Biochemist: The target is a carrier domain-containing protein from Paenibacillus.

Target sequence: MQQKVIEIIAEIKEDPGLLQTLNGASDLTLDAALDSLQIINFILRIEDEFDIEVDFDTFDLEHLKSVDRFAAYVAGLAVR

Starting minibinder sequence: SNPLMDTIREILDTLGRRVRRRTSDPERLEQFRAVAEEMVALVADAVERGEPDPLDELWSIVKRLFRIIRQ

The two are predicted to dock like this:
């Protein structure tokens, strides 16, 4: 799950170098430099990839503070 | 060609496919269209004024779009 999340970020940024520099601790806004439109596009890609629906009433910017935090949020949705 | 407008078009194309997959109700499709126009107008105004990314306002509009899709 972590690797696929990083792959999607690199695709959105059009920067394959992110595959080598991002890891589970990377902040999606600070380290990956996703802007608000890219965050929206990222969430859409994630929903399609994992066949899940992000709950925007419970989703928090805290989930973007690391790849691992975001992956844990997504994993919780898929198990439900 | 503005990259922000291109990104918005991509997002709305994706969401438009999703709402049409979920419903054929013309009232729900019109609700989606109206809110999508608000999003386009917000971004176009920000681009014209040279303003920074209006994250909070965009996020609010996106939440409304998702609620329409998932009703």
């Amino acid at each position: 799950m972590q690797q696929k999340v990083i792959e999607i970020i690199a695709e959105i940024k059009e920067d394959p170098g992110l595959l080598q520099t991002l890891n589970g601790a990377s902040d999606l806004t600070l380290d990956a430099a996703l802007d608000s439109l890219q965050i929206i596009n990222f969430i859409l890609r994630i929903e399609d990839e994992f066949d899940i629906e992000v709950d925007f009433d419970t989703f928090d910017l805290e989930h973007l503070k690391s790849v691992d935090r975001f992956a844990a949020y997504v994993a919780g949705l898929a198990v439900r | 060609s503005n990259p922000l407008m291109d990104t918005i078009r991509e997002i709305l194309d994706t969401l438009g496919r999703r709402v049409r997959r979920r419903t054929s109700d013309p009232e729900r499709l019109e609700q989606f269209r109206a809110v999508a126009e608000e999003m386009v107008a917000l971004v176009a105004d920000a681009v014209e004024r040279g303003e920074p990314d209006p994250l909070d306002e965009l996020w609010s509009i996106v939440k409304r779009l998702f609620r329409i899709i998932r009703q």

All the structures and binding outcomes we discuss are computed, not measured.

The first trial is L15→I/D53→E/R70→M. Binder L15 rests on target L44, D53 hydrogen-bonds to target S36, and R70 forms salt bridges with target E47 and E53. What happens?

Structural biologist: The variant is far less likely to bind, by the model, so the starting design remains our reference. No reliable pose emerges. Methionine cannot pair with those acidic residues, which may contribute, but the three mutations cannot be judged separately.

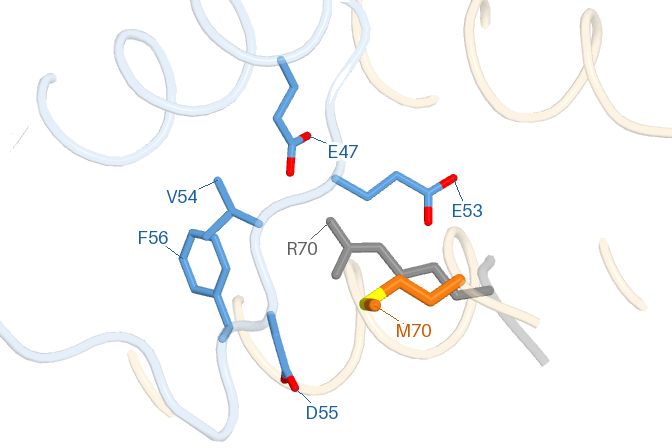
R70→M near target E47, E53 and F56, with the old side chain in gray, the new in orange and target residues in blue. Here and below, any dashes link polar atoms that lie close in one sampled model; the text follows the consensus of the predictions, so the two can differ.

Biochemist: In the binder's third helix, K63 lies against target F56. What does K63→A do?

Structural biologist: Predicted affinity increases, and this becomes the reference. Alanine only grazes target F56 and D57, while binder W59 gains a hydrogen bond to the F56 backbone. Removing a long, charged side chain may let the helix settle against this aromatic patch.

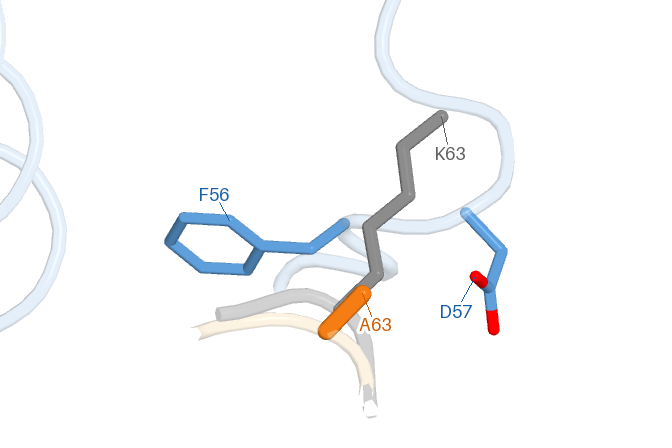
K63→A beside target F56 and D57.

Biochemist: What about I11→N in the first helix, where isoleucine touches target L37, I40, N41 and L44?

Structural biologist: The modelled interaction is about as strong as before, so I11 stays. The pose shifts, with residue 11 now hydrogen-bonding to target D35 and, through backbone, N41. Binder L15 picks up target I40 and N41, perhaps offsetting the lost hydrophobic packing.

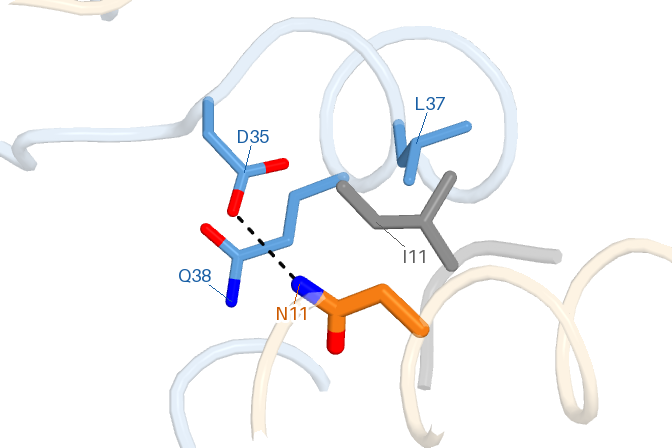
I11→N near target D35, L37 and Q38, with the old binder overlaid on the new pose.

Biochemist: Next is I11→L/D53→A/L55→N. Besides that same isoleucine, it changes loop residue D53 and nearby L55, both in contact with target S36.

Structural biologist: It is predicted to bind worse and is not kept. Leucine retains target I40 and L44 but loses L37 and N41. A53 has no lasting contact, and N55 hydrogen-bonds to target S36. Binder T14 and W59 also lose some packing, so a looser fit is plausible, though no one mutation can be blamed.

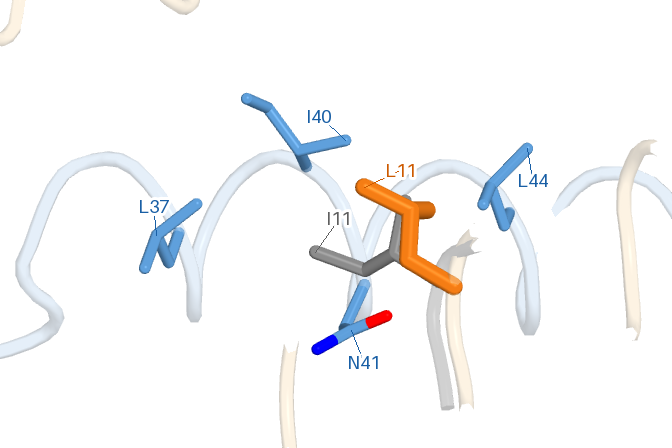
I11→L among target L37, I40, N41 and L44.

Biochemist: Binder L58, in the third helix, leans on target L37. How does L58→A fare?

Structural biologist: Predicted affinity is essentially unchanged, and the reference keeps leucine. Alanine just brushes target L37 and I40, suggesting that the larger side chain adds little in this design.

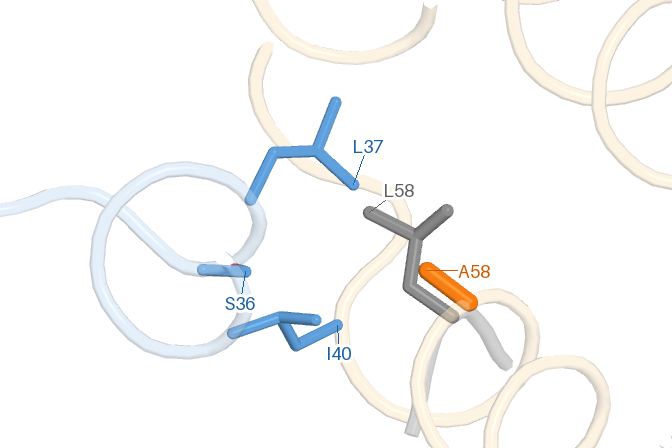
L58→A facing target S36, L37 and I40.

Biochemist: Its neighbor W59 contacts target I39, I40, I43, F56 and F59, and hydrogen-bonds to the F56 backbone. What comes of W59→E?

Structural biologist: That is predicted to destabilize the complex severely, so tryptophan stays. The binder can no longer be placed with confidence. Glutamate presumably leaves this hydrophobic surface poorly covered, and burying its charge there would be costly.

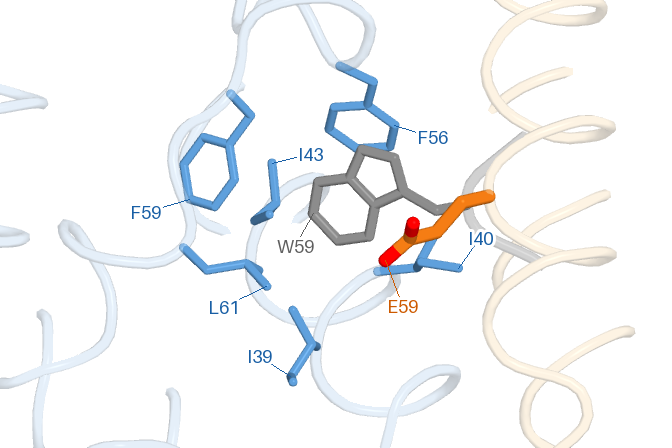
W59→E amid target I39, I40, I43, F56 and F59.

Biochemist: Further along that helix, F66 sits against target L44, E47 and F56. And F66→Q?

Structural biologist: The modelled interaction gets stronger, and Q66 joins A63 in the reference. Glutamine still touches target F56 and adds a hydrogen bond to E47. Either that bond or relief from a bulky ring could account for the gain.

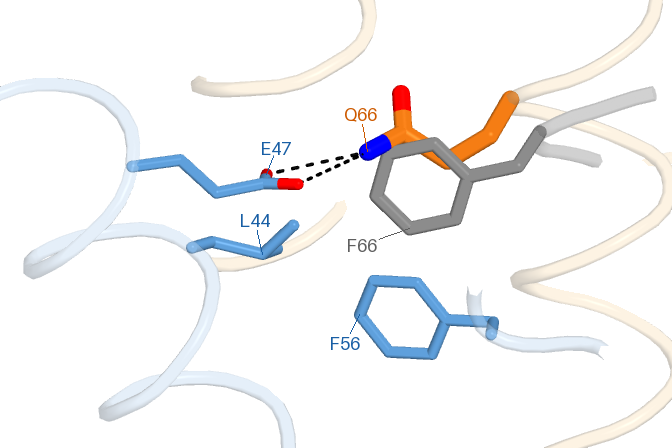
F66→Q next to target L44, E47 and F56.

Biochemist: The next trial, L4→D/I8→A/I11→K, changes three first-helix residues that all touch target L37, with I11 also reaching I40, N41 and L44.

Structural biologist: Predicted affinity decreases sharply, and the reference stands. D4 still meets target L37, but A8 has no stable contact. K11 hydrogen-bonds to target N41 and keeps L44 while losing L37 and I40. Charges probably suit this hydrophobic stretch poorly, although the trial isolates none of the mutations.

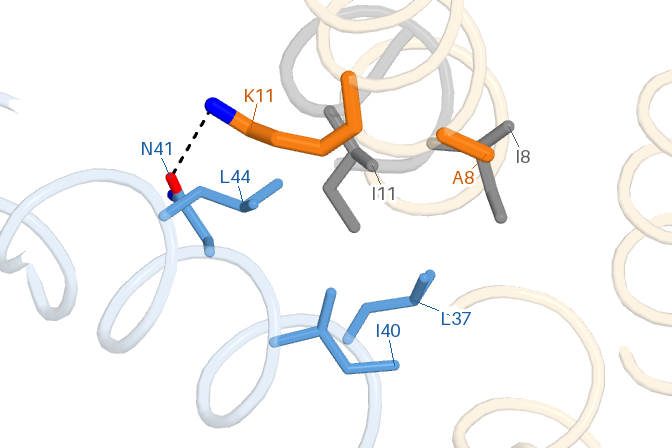
I11→K and I8→A opposite target L37, I40, N41 and L44.

Biochemist: Binder Q66 has its hydrogen bond to target E47 and its contact with F56. What does Q66→I show?

Structural biologist: It is predicted to bind about equally well, so glutamine remains. Isoleucine touches target F56 without the hydrogen bond. The earlier gain therefore seems to owe more to removing phenylalanine than to bonding with E47.

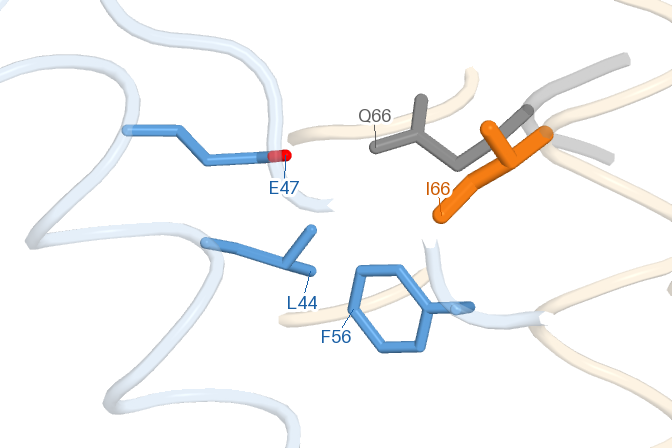
Q66→I alongside target L44, E47 and F56.

Biochemist: In the binder's loop, D53 hydrogen-bonds to target S36 and the L37 backbone, and lies close to target D35. What about D53→V?

Structural biologist: The modelled interaction gets much stronger, making this the new reference. Valine makes a backbone hydrogen bond to target S36, binder L58 extends to target S36 and I40, and binder T14 regains target L44. Ending the repulsion between the aspartates probably outweighs the lost polar contacts, including those from binder Q66 and R70 to target E47. D53→A also removed the charge, but its companion mutations may have masked any benefit.

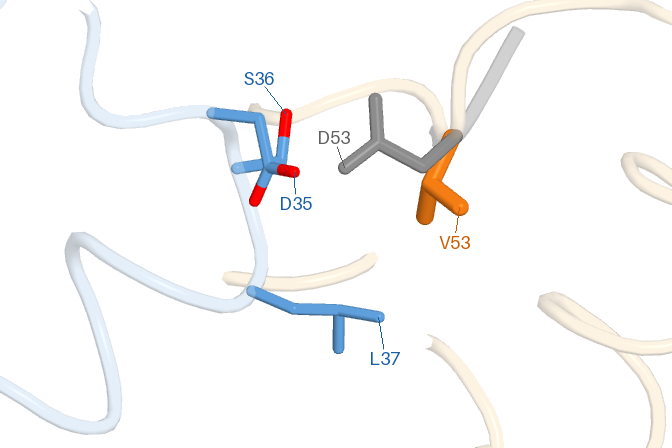
D53→V by target D35, S36 and L37.

Biochemist: From the binder's second helix, V43 reaches target L37. How does V43→F compare?

Structural biologist: By the model, it is much less likely to bind, and valine is retained. Phenylalanine still touches target L37, but binder V53 loses its bond to target S36, and binder W59 and A63 lose target L61 and F56, respectively. The larger ring may push the binder out of its close fit.

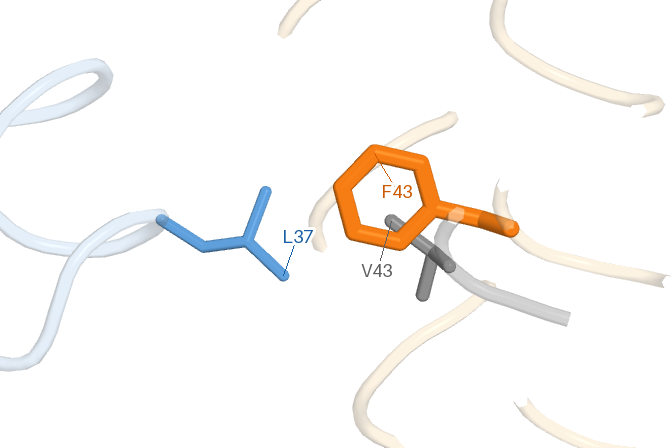
V43→F with target L37.

Biochemist: Then comes L4→Y/I8→A/E10→D in the first helix. L4 and I8 contact target L37, while E10 hydrogen-bonds to target N41 and pairs with target R45.

Structural biologist: The combination is predicted to stabilize the complex, and all three mutations enter the reference. Y4 lies against target L37, A8 hardly reaches it, and D10 has no persistent partner. Binder V53 gains contact with L37, but the contacts do not readily explain the improvement.

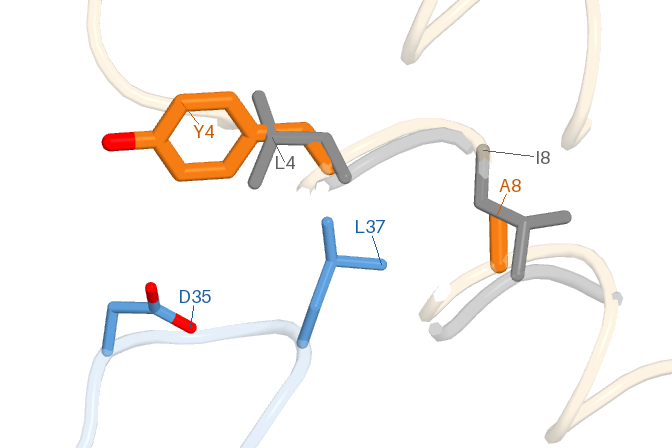
L4→Y and I8→A near target D35 and L37.

Biochemist: What of L55→F/L58→A/V62→Y in the third helix? L55 touches target S36 and L61, L58 covers target S36, L37 and I40, and V62 meets target I40 and F56.

Structural biologist: It is predicted to bind far worse, leaving the reference as it is. F55 adds target I39, and Y62 adds target I43 and L44, while A58 only skims I40. Binder W59 loses target L61 and its bond to the F56 backbone. The new rings may displace the tryptophan, though trimming L58 could also matter.

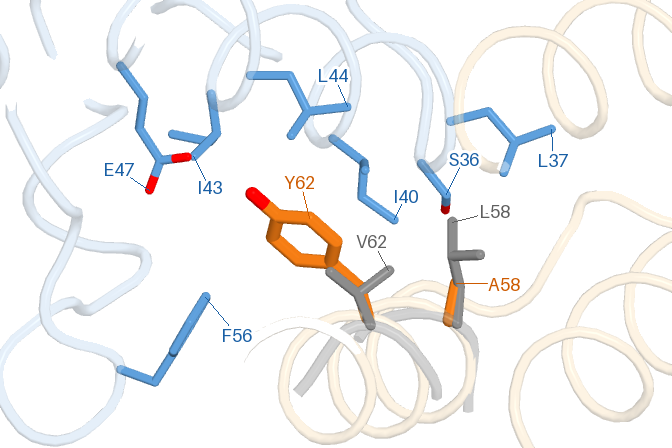
V62→Y and L58→A across from target L37, I40, I43, L44 and F56.

Biochemist: And L58→S alone, starting from that same leucine on target S36, L37 and I40?

Structural biologist: The modelled interaction gets weaker, so leucine stays. Serine makes only glancing contact with those residues. Alanine was tolerated earlier, so either a polar hydroxyl suits this spot poorly or leucine matters more now that it packs more broadly.

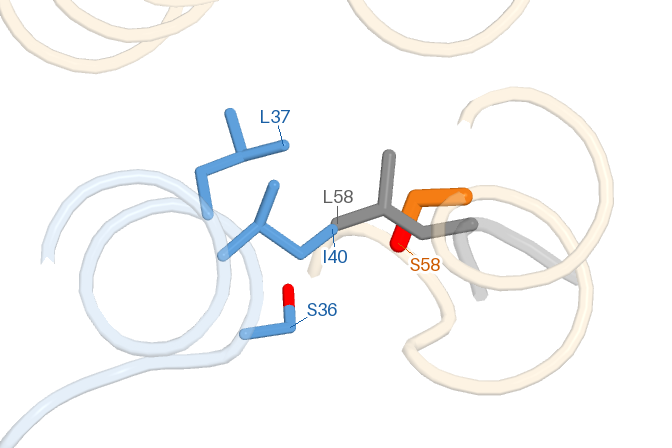
L58→S beside target S36, L37 and I40.

Biochemist: In the first helix, R18 forms salt bridges with target E47 and D48 and hydrogen-bonds to the target's L44 backbone. What follows from R18→A?

Structural biologist: There is a large decrease in predicted affinity, and the mutation is dropped. Alanine makes no consistent contact with the target. It probably lacks both the reach and the charge for this acidic patch.

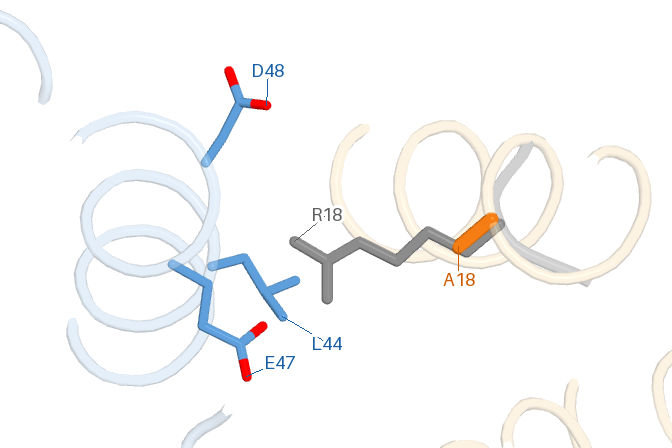
R18→A opposite target L44, E47 and D48.

Biochemist: Binder Y4 rests on target L37. What happens with Y4→L, which restores the starting residue?

Structural biologist: Predicted binding hardly changes, and the reference keeps tyrosine. Leucine touches target L37 too, so either side chain seems adequate. That points to I8→A, E10→D or both as the source of the earlier gain.

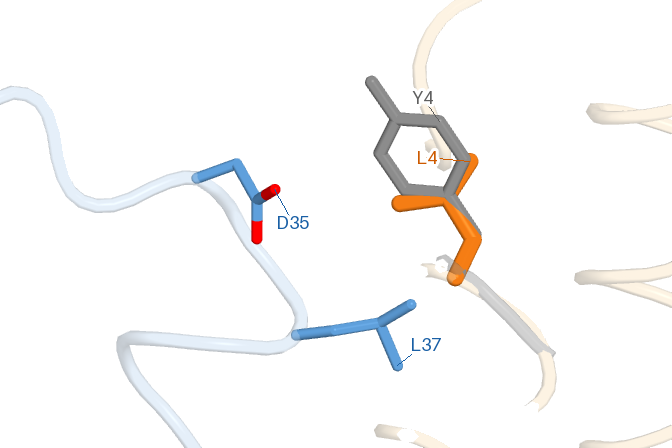
Y4→L next to target D35 and L37.

Biochemist: How about R18→Q, replacing the arginine that engages target L44, E47 and D48 with a neutral polar residue?

Structural biologist: The modelled interaction becomes far weaker, so arginine remains. Glutamine scarcely reaches target E47, and a new salt bridge from binder R22 to target E53 does not compensate. Together with the alanine result, this suggests that the site needs a long, positively charged side chain.

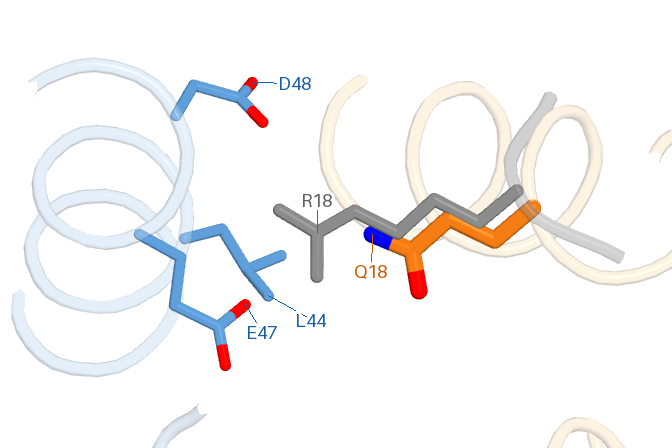
R18→Q facing target L44, E47 and D48.

Biochemist: Which design ranks best overall?

Structural biologist: The one carrying L4→Y/I8→A/E10→D/D53→V/K63→A/F66→Q. It is predicted to bind far better than the start, with a confidently modelled interface.

Its sequence is: SNPYMDTARDILDTLGRRVRRRTSDPERLEQFRAVAEEMVALVADAVERGEPVPLDELWSIVARLQRIIRQ

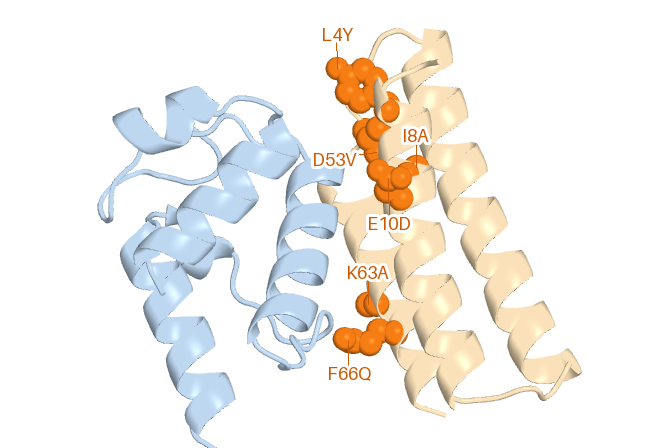
The whole final complex, with the target in pale blue, the binder in pale orange and side chains that differ from the start as orange spheres.

Biochemist: So what does this target want from a binder?

Structural biologist: The predictions favor a hydrophobic face with positive charge along its edge. The clearest requirements are tryptophan at binder position 59, against target I40, I43, F56, F59 and L61, and arginine at 18, against target E47 and D48. Binder I11, L15, L58 and V62 together cover target L37, I40 and L44, although asparagine at 11 and alanine at 58 are tolerated in earlier designs. Binder R67 pairs with target D57, and R70 with target E53 and D55, but neither is tested alone.

They also favor an uncharged valine at 53 near target D35, a small residue at 63, and glutamine or isoleucine over phenylalanine at 66. Position 4 accepts leucine or tyrosine. They argue against acidic residues at 53 or 59, serine at 58 and a bulky ring at 43. Charges at 4 and 11 and aromatic rings at 55 and 62 look unfavorable too, though that evidence comes only from combined mutations.